# A minibinder at the helices and strand edge of an XRE-family regulator

A tryptophan near the target's C-terminus sat beside a leucine and a proline, offering a hydrophobic patch next to an open β-strand edge. The target was an XRE-family DNA-binding transcriptional regulator from Paenibacillaceae, possibly just one domain of it, and the binder was a 74-residue miniprotein. Nothing was measured in a laboratory: every structure and outcome came from computation.

Target sequence: MLIWMLRSLMADRGIWSGAELARLLEERAGYRLSAPSISALLTQQPRQMKADTLDALCTALDCTPGELWRHTPRGQAEGA

Starting binder: SKEERELRAFMKRRSREWIRRIGAEAKANGPPPEENRIDDGPGKYGPITVDDMAEHNRQAREARAQFLAAKANQ

Co-folded model of the target and the binder:
Amino acid sequence: MLIWMLRSLMADRGIWSGAELARLLEERAGYRLSAPSISALLTQQPRQMKADTLDALCTALDCTPGELWRHTPRGQAEGA
Amino acid sequence: SKEERELRAFMKRRSREWIRRIGAEAKANGPPPEENRIDDGPGKYGPITVDDMAEHNRQAREARAQFLAAKANQ
């Protein structure tokens, strides 16, 4: 099963609002998403998204797509 | 550790290449499906789906194992 980890990754990085996420997307990835799109990412389980959006999220949060869309809770370095 | 840093760098490069390739293939295949499309970003690549991501995750686990095995043979 896939678990959408966006809010957890944000919390780990001290990011607490959609507005802050939107600023990081623009600053780090040069990518602008509308406030409704940001809200949807924070409140829903996406079933698809543009590859550009996934890439931008990974850039802004310094993560891999597998960390954002986690297939299992932990299958590797659990204690790391 | 140095090995963990190298593994993470390898997995990041692999994942970024995968995103671009799958997005380019999806764009070439026509308009994206309507269901649960979340974003209105300015990007030019097509959608990545949960099915694409599940397959990527399986292949990523195999790639990680191969990377670690290659290190053990050095």

In the starting model, the binder's first helix lay against target Leu54, Asp55 and Pro65. A long loop led into a short strand that paired with the target's, and the second helix covered target Leu2 and Trp69. Each step mutated the parent sequence, meaning the best design up to that point.

## The strand pairing and its surroundings

Step 1 combined p.Ser15Thr, p.Asp39Trp and p.Ile48Tyr, and the predicted verdict was a severely impaired binder. In the parent, binder Ser15 rested on target Pro65, Asp39 hydrogen-bonded to the backbone of target Lys50, and Ile48 paired with target Met49 while packing against Ala51 and Leu54. The variant could not be placed reliably on the target. The aromatic rings may have been too bulky, but no single mutation could be blamed.

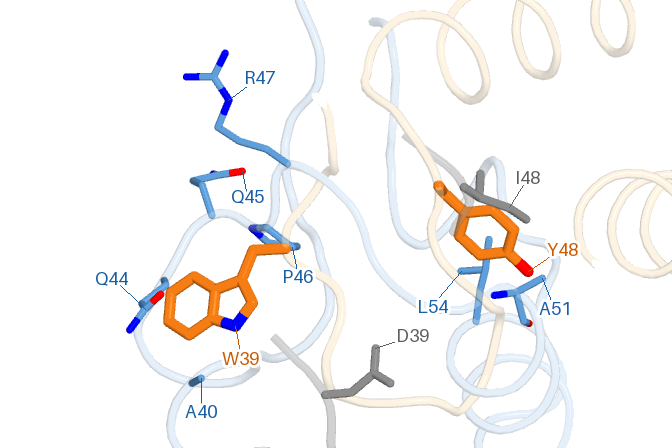
Binder p.Asp39Trp and p.Ile48Tyr are overlaid on the parent's pose near target Pro46, Arg47, Ala51 and Leu54, with old side chains gray, new ones orange and target residues blue. These views use one predicted model apiece and draw its polar contacts as dashes; the discussion ignores those that don't recur across predictions.

In step 2, swapping p.Glu34Gln into the parent sequence boosted predicted binding. The binder's loop glutamate had no stable partner, whereas glutamine settled against target Gln48, which lost its contact with binder Pro47. A neutral amide is easier to strip of water than a carboxylate, which may explain the preference. The mutation was carried forward.

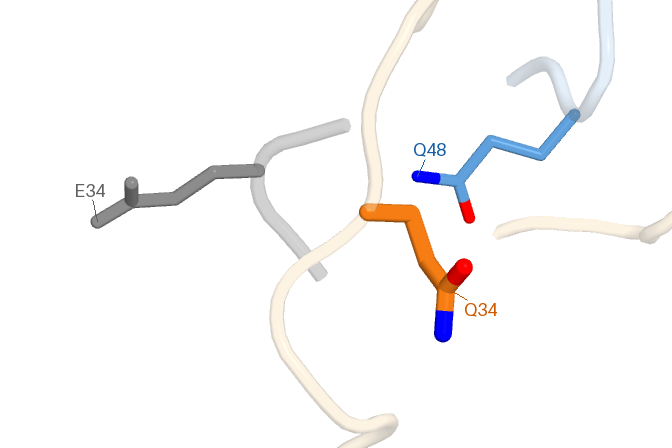
Binder p.Glu34Gln is shown with target Gln48.

In step 3, p.Arg20Lys was roughly neutral for predicted binding. Arg20, in the binder's first helix, only grazed target Asp55, and the shorter lysine found no lasting contact. There was apparently little to lose here, and the parent stayed.

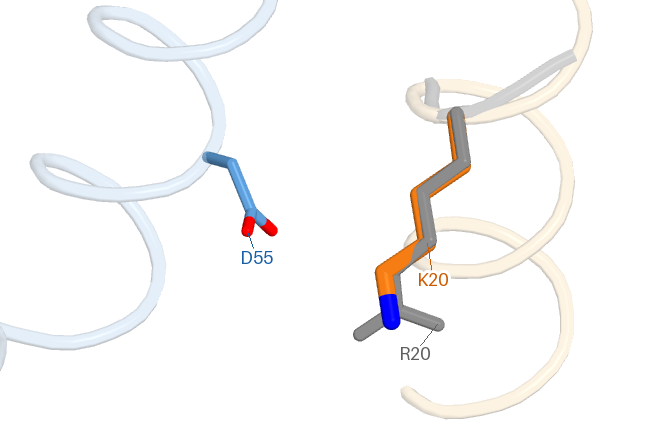
Binder p.Arg20Lys is shown with target Asp55.

## The second helix and the hydrophobic patch

After p.Pro42Ile and p.Val50Ser in step 4, the binder showed a loss in predicted affinity. Binder Pro42 had packed on target Tyr31 and made a backbone hydrogen bond to it, but isoleucine hardly reached it. At the start of the binder's second helix, Ser50 kept valine's backbone bond to target Arg47 but gave up its packing on Leu2, Arg47 and Trp69. A small polar side chain plausibly covered this patch poorly, although either mutation could have caused the loss.

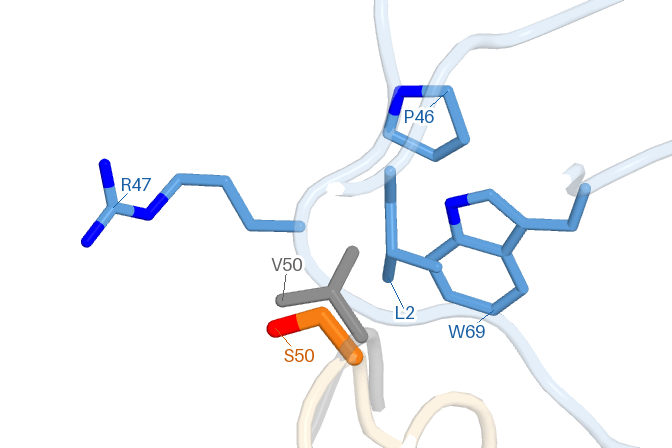
Binder p.Val50Ser is shown with target Leu2, Pro46, Arg47 and Trp69.

In step 5, p.Val50Ile made a better predicted binder than the parent. Isoleucine retained the backbone bond and the packing on target Arg47 and Trp69, though not on Leu2. Elsewhere, binder Asp39 gained hydrogen bonds to target Thr53 and the Lys50 backbone. The extra carbon may have shifted the fit in this background, since the local contacts showed no obvious advantage. Ile50 joined the parent sequence.

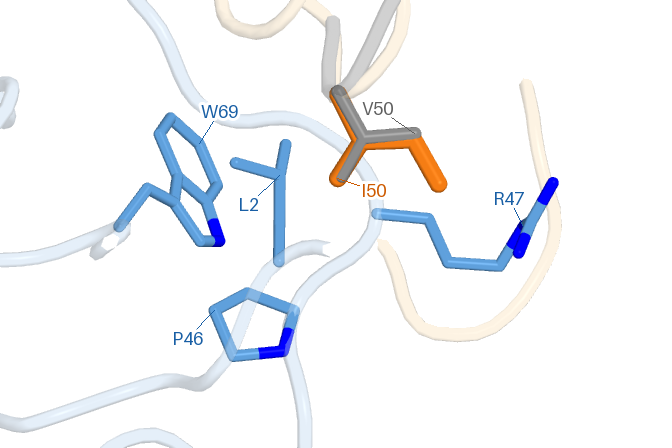
Binder p.Val50Ile is shown with target Leu2, Pro46, Arg47 and Trp69.

In step 6, the binder with p.Pro47Lys, p.Ile50Val and p.Ala54Glu was predicted to underperform the parent. Binder Lys47 stretched along target Gln48, Met49 and Lys50, where proline had met only Gln48. Binder Val50 regained target Leu2, and Glu54 packed on that leucine, which alanine had only brushed. Placing a charge against leucine may have been costly, but the added contacts did not explain the loss. The variant was dropped.

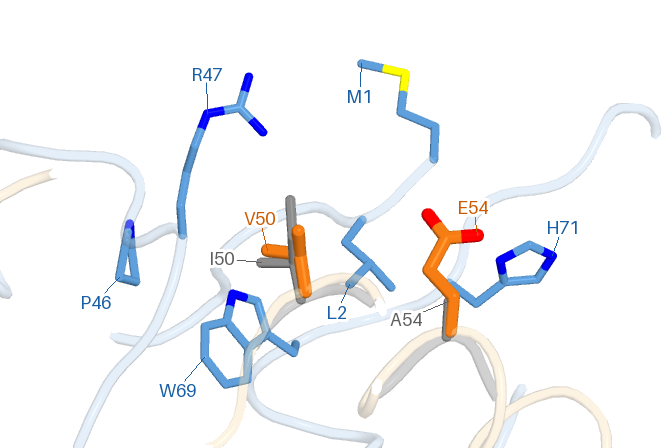
Binder p.Ile50Val and p.Ala54Glu are shown with target Leu2, Arg47, Trp69 and His71.

## The loop and strand beside target Gln48

Step 7 tried p.Gln34Glu, and the computed verdict was an impaired binder. The restored glutamate made only marginal contact with target Gln48, where glutamine had packed. This mirrored step 2 and supported a preference for the uncharged amide, so Gln34 stayed.

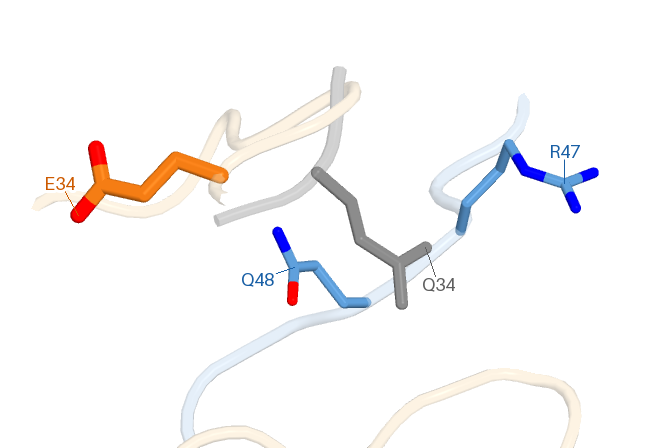
Binder p.Gln34Glu is shown with target Arg47 and Gln48.

Introduced together in step 8, p.Gln34Ser and p.Gly43Ser impaired predicted binding. Binder Ser34 scarcely reached target Gln48, suggesting that length mattered as well as neutrality. Binder Ser43 traded glycine's backbone bond to target Lys50 for packing on that lysine and a hydrogen bond to Asp52. Neighboring loop contacts also shifted, and the two effects could not be separated.

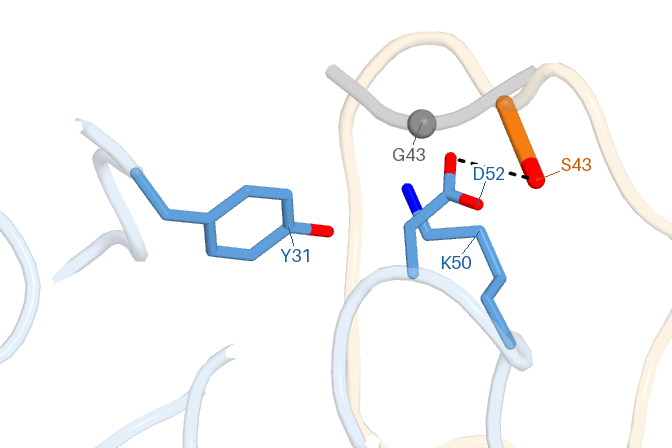
Binder p.Gly43Ser is shown with target Tyr31, Lys50 and Asp52.

In step 9, p.Pro47Lys alone was detrimental to predicted binding. The binder's strand lysine again extended proline's contact from target Gln48 to Met49 and Lys50. However, binder Thr49 lost target Gln48, and binder Ile50 lost target Trp69. In this background, the broader contact may have come at the expense of its neighbors, and the parent kept proline.

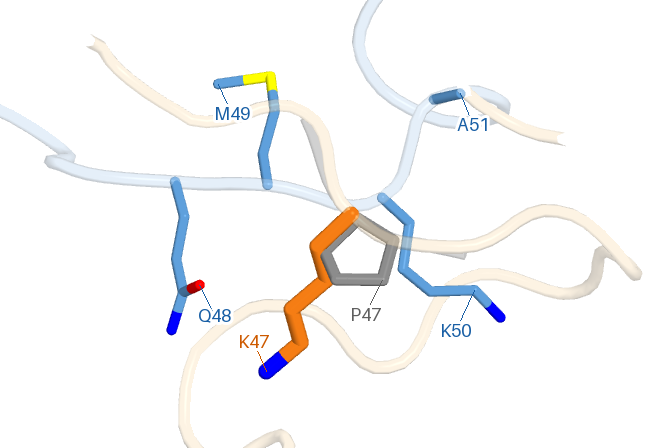
Binder p.Pro47Lys is shown with target Gln48, Met49, Lys50 and Ala51.

## Both helices and the connecting loop

After p.Lys12Leu, p.Arg37Ser and p.Met53Ile in step 10, the binder showed a gain in predicted affinity. In its first helix, Leu12 replaced a salt bridge to target Asp62 with packing on Asp62 and Cys63, while Ser15 gained target Thr64. In its loop, Ser37 gave up arginine's contact with target Gln48. In its second helix, Ile53 kept target Leu2 and Trp69 but lost Pro65. Exposed salt bridges often contribute little, so nonpolar packing may have been a good trade. Credit belonged to the set, and all three were carried forward.

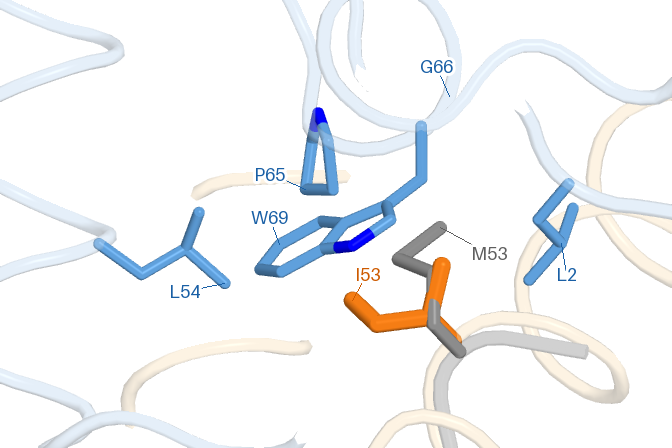
Binder p.Met53Ile is shown with target Leu2, Leu54, Pro65 and Trp69.

In step 11, p.Asp40Ala with p.Ala54Phe gave a predicted binder about equivalent to the parent. Binder Ala40 lost aspartate's hydrogen bonds to target Ser34 and Ser37, while binder Phe54 packed against target Leu2 and His71, beyond alanine's effective reach. A loss and a gain may have cancelled, or both may have mattered little. Neither was kept.

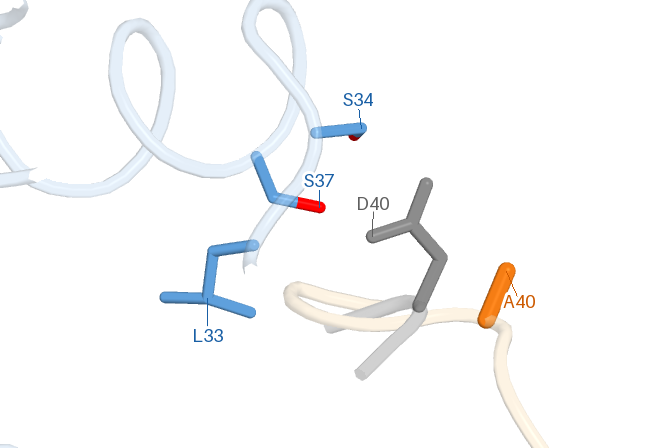
Binder p.Asp40Ala is shown with target Leu33, Ser34 and Ser37.

The step 12 binder, with p.Met11His and p.Ile38Val, fell short of the parent in predicted binding. At binder position 11, both side chains merely skimmed target Thr64. In the binder's loop, Val38 preserved isoleucine's packing on target Ala40 and backbone bond to Ser37. These contacts did not explain the decline, although binder positions 42 and 45 lost contacts with target Tyr31 and Ala51, respectively.

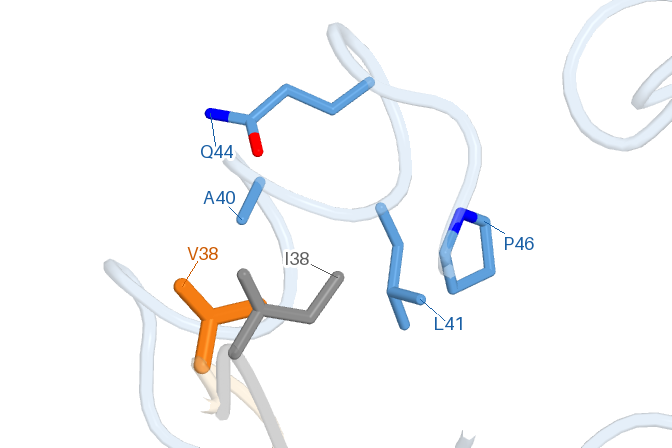
Binder p.Ile38Val is shown with target Ala40, Leu41, Gln44 and Pro46.

Step 13 tried p.Asp52His, and the predicted verdict was an essentially equivalent binder. Neither side chain at this position in the binder's second helix engaged the target steadily, which probably explained the tolerance. The parent was unchanged.

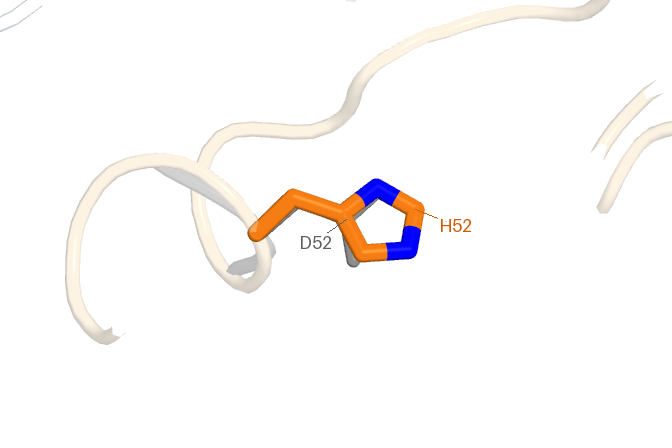
Binder p.Asp52His is shown, with no target residue near enough to draw.

Swapped into the parent in step 14, p.Lys44Arg and p.Arg61Tyr weakened predicted binding. Binder Lys44 had made a backbone hydrogen bond to target Asp52, which arginine only grazed despite having the same charge. Tyr61, in the binder's second helix, lost arginine's packing on target His71. The salt bridge from binder Arg16 to target Asp55 also disappeared, suggesting a wider disturbance that could have come from either mutation.

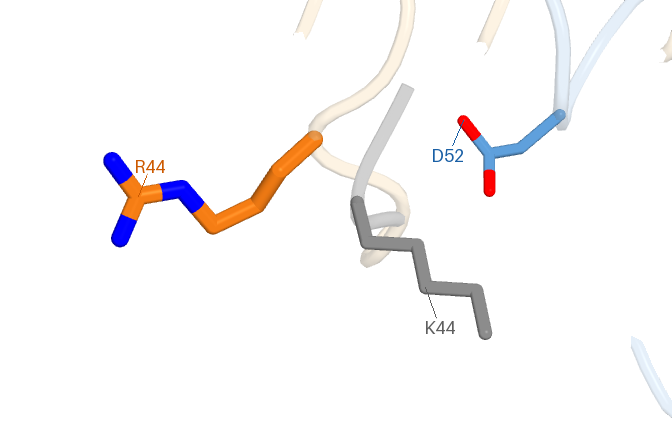
Binder p.Lys44Arg is shown with target Asp52.

## The strand edge and its flanks

In step 15, the pair p.Pro42Lys and p.Pro47Lys was beneficial for predicted binding. Binder Lys42 kept the backbone bond to target Tyr31 but lost proline's packing, and binder Lys47 lay along target Gln48, Met49 and Lys50. A backbone bond to target Lys50 passed from binder Gly41 to Tyr45. Because p.Pro47Lys alone had been unfavorable in step 9, its value may have depended on Lys42 or the step 10 mutations; alternatively, Lys42 supplied the gain. Both lysines entered the parent sequence.

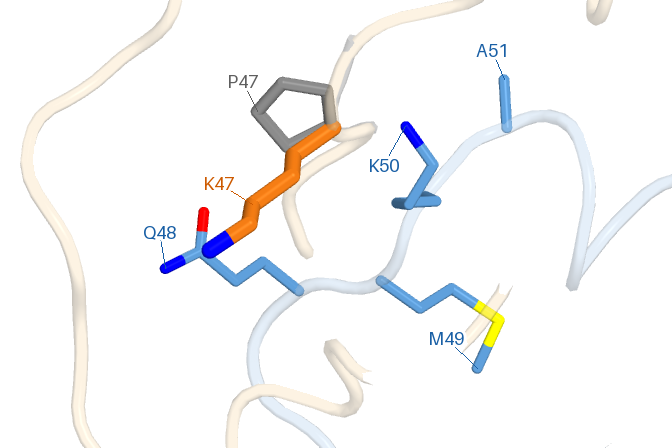
Binder p.Pro47Lys is shown with target Gln48, Met49, Lys50 and Ala51.

After p.Ile50Val in step 16, predicted affinity was about level with the parent's. Valine kept the backbone bond and packing with target Arg47 and also reached Trp69, which isoleucine no longer did in this parent. The advantage seen in step 5 therefore seemed to depend on context. Ile50 remained.

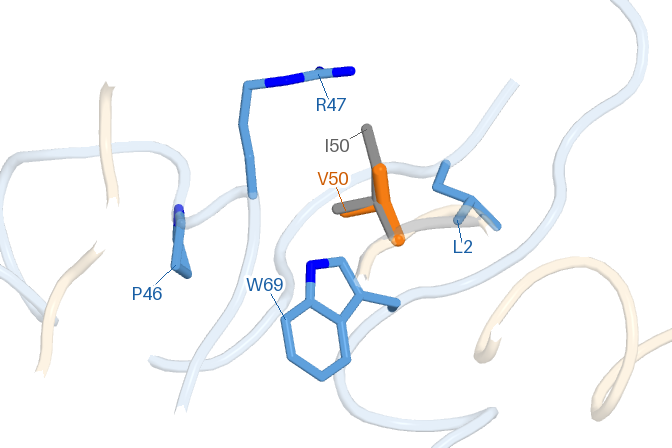
Binder p.Ile50Val is shown with target Leu2, Pro46, Arg47 and Trp69.

In step 17, p.Glu35Pro left predicted binding much like the parent's. Binder Glu35 had formed a salt bridge with target Arg47 in the starting model, but by now it had no consistent partner, and proline found none either. The loop apparently tolerated the rigid ring, though the mutation was not adopted.

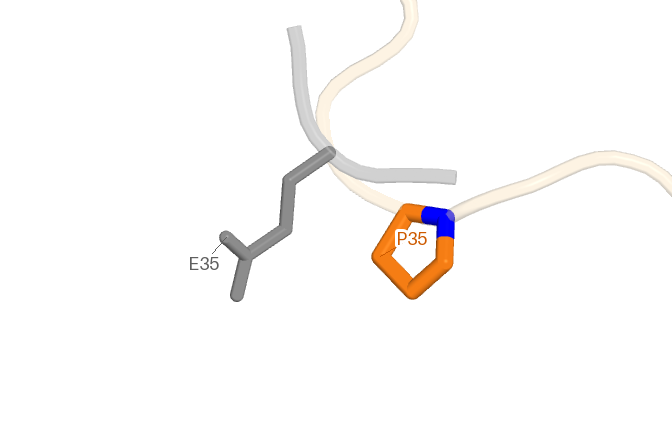
Binder p.Glu35Pro is shown, with no target residue close enough to include.

In step 18, the binder with p.Leu12Ile and p.Tyr45Phe was predicted to underperform the parent. Binder Ile12 lost leucine's packing on target Cys63 and only brushed Asp62 and Thr64. Binder Phe45 preserved tyrosine's backbone bonds to target Lys50 and Asp52 and its packing on Ala51 and Asp52. Elsewhere, binder Gln34 and Ile48 lost target Gln48 and Leu54, respectively. Isoleucine's branching near the backbone may have suited the helix poorly, but the missing hydroxyl could not be excluded.

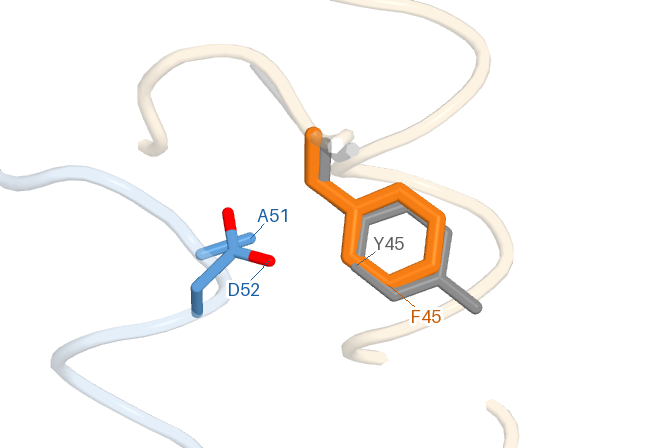
Binder p.Tyr45Phe is shown with target Ala51 and Asp52.

Step 19 tried p.Gly46Tyr, and the predicted verdict was an impaired binder. Gly46, just before the binder's strand, had formed a backbone-to-backbone hydrogen bond with target Ala51. Tyrosine lost it and made only glancing contact with target Met49 and Lys50, while binder Gln34 and Asp40 also lost their partners. Glycine's small size and conformational freedom probably allowed the close approach, and it was retained.

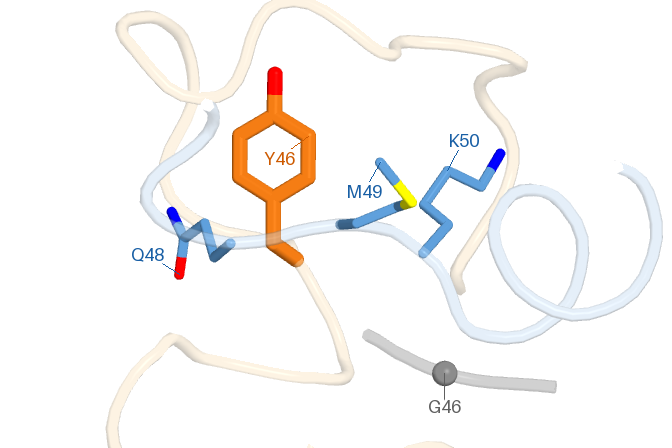
Binder p.Gly46Tyr is shown with target Gln48, Met49 and Lys50, with the old binder overlaid on the new pose.

## The whole interface

The best design came from step 15 and carried p.Lys12Leu, p.Glu34Gln, p.Arg37Ser, p.Pro42Lys, p.Pro47Lys, p.Val50Ile and p.Met53Ile. Its predicted binding was far better than the starting binder's, and its interface was modelled with confidence.

Final binder: SKEERELRAFMLRRSREWIRRIGAEAKANGPPPQENSIDDGKGKYGKITIDDIAEHNRQAREARAQFLAAKANQ

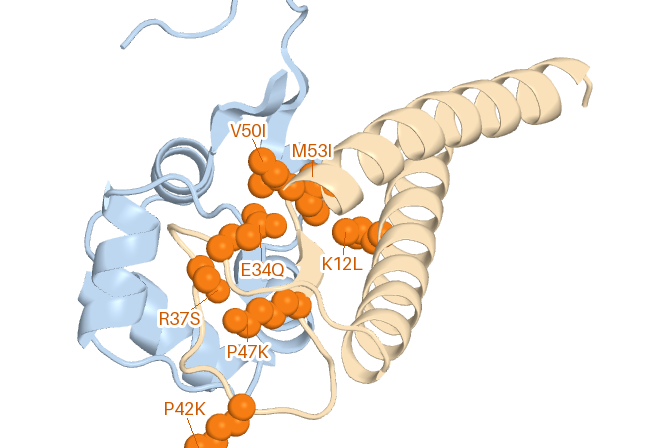
The final complex is shown with the target pale blue, the binder pale orange and side chains that differ from the start as orange spheres.

The predictions favored a binder that satisfied the target's strand edge, with Gly46 bonded to target Ala51, Ile48 to Met49 and position 50 to Arg47, all through their backbones. Aliphatic side chains surrounded this pairing: binder Ile19 and Ile48 on target Ala51 and Leu54, Ile38 on Ala40, Leu41 and Pro46, and Ile53 on Leu2 and Trp69. Binder position 50 accepted isoleucine or valine, and Gln34 suited target Gln48. Binder Leu12, Lys42 and Lys47 were favored only as parts of combinations. Salt bridges from binder Arg8 to target Glu67 and from Arg16 to Asp55 were present in both the starting and final models, but those positions were never mutated.

Binder positions 20, 35 and 52 tolerated the changes tried. The predictions argued against glutamate at binder position 34, tyrosine at 46, and Lys47 alone in the earlier background. Less certainly, because other mutations accompanied them, they discouraged large aromatics at binder positions 39 and 48, serine at 50 and isoleucine at 12.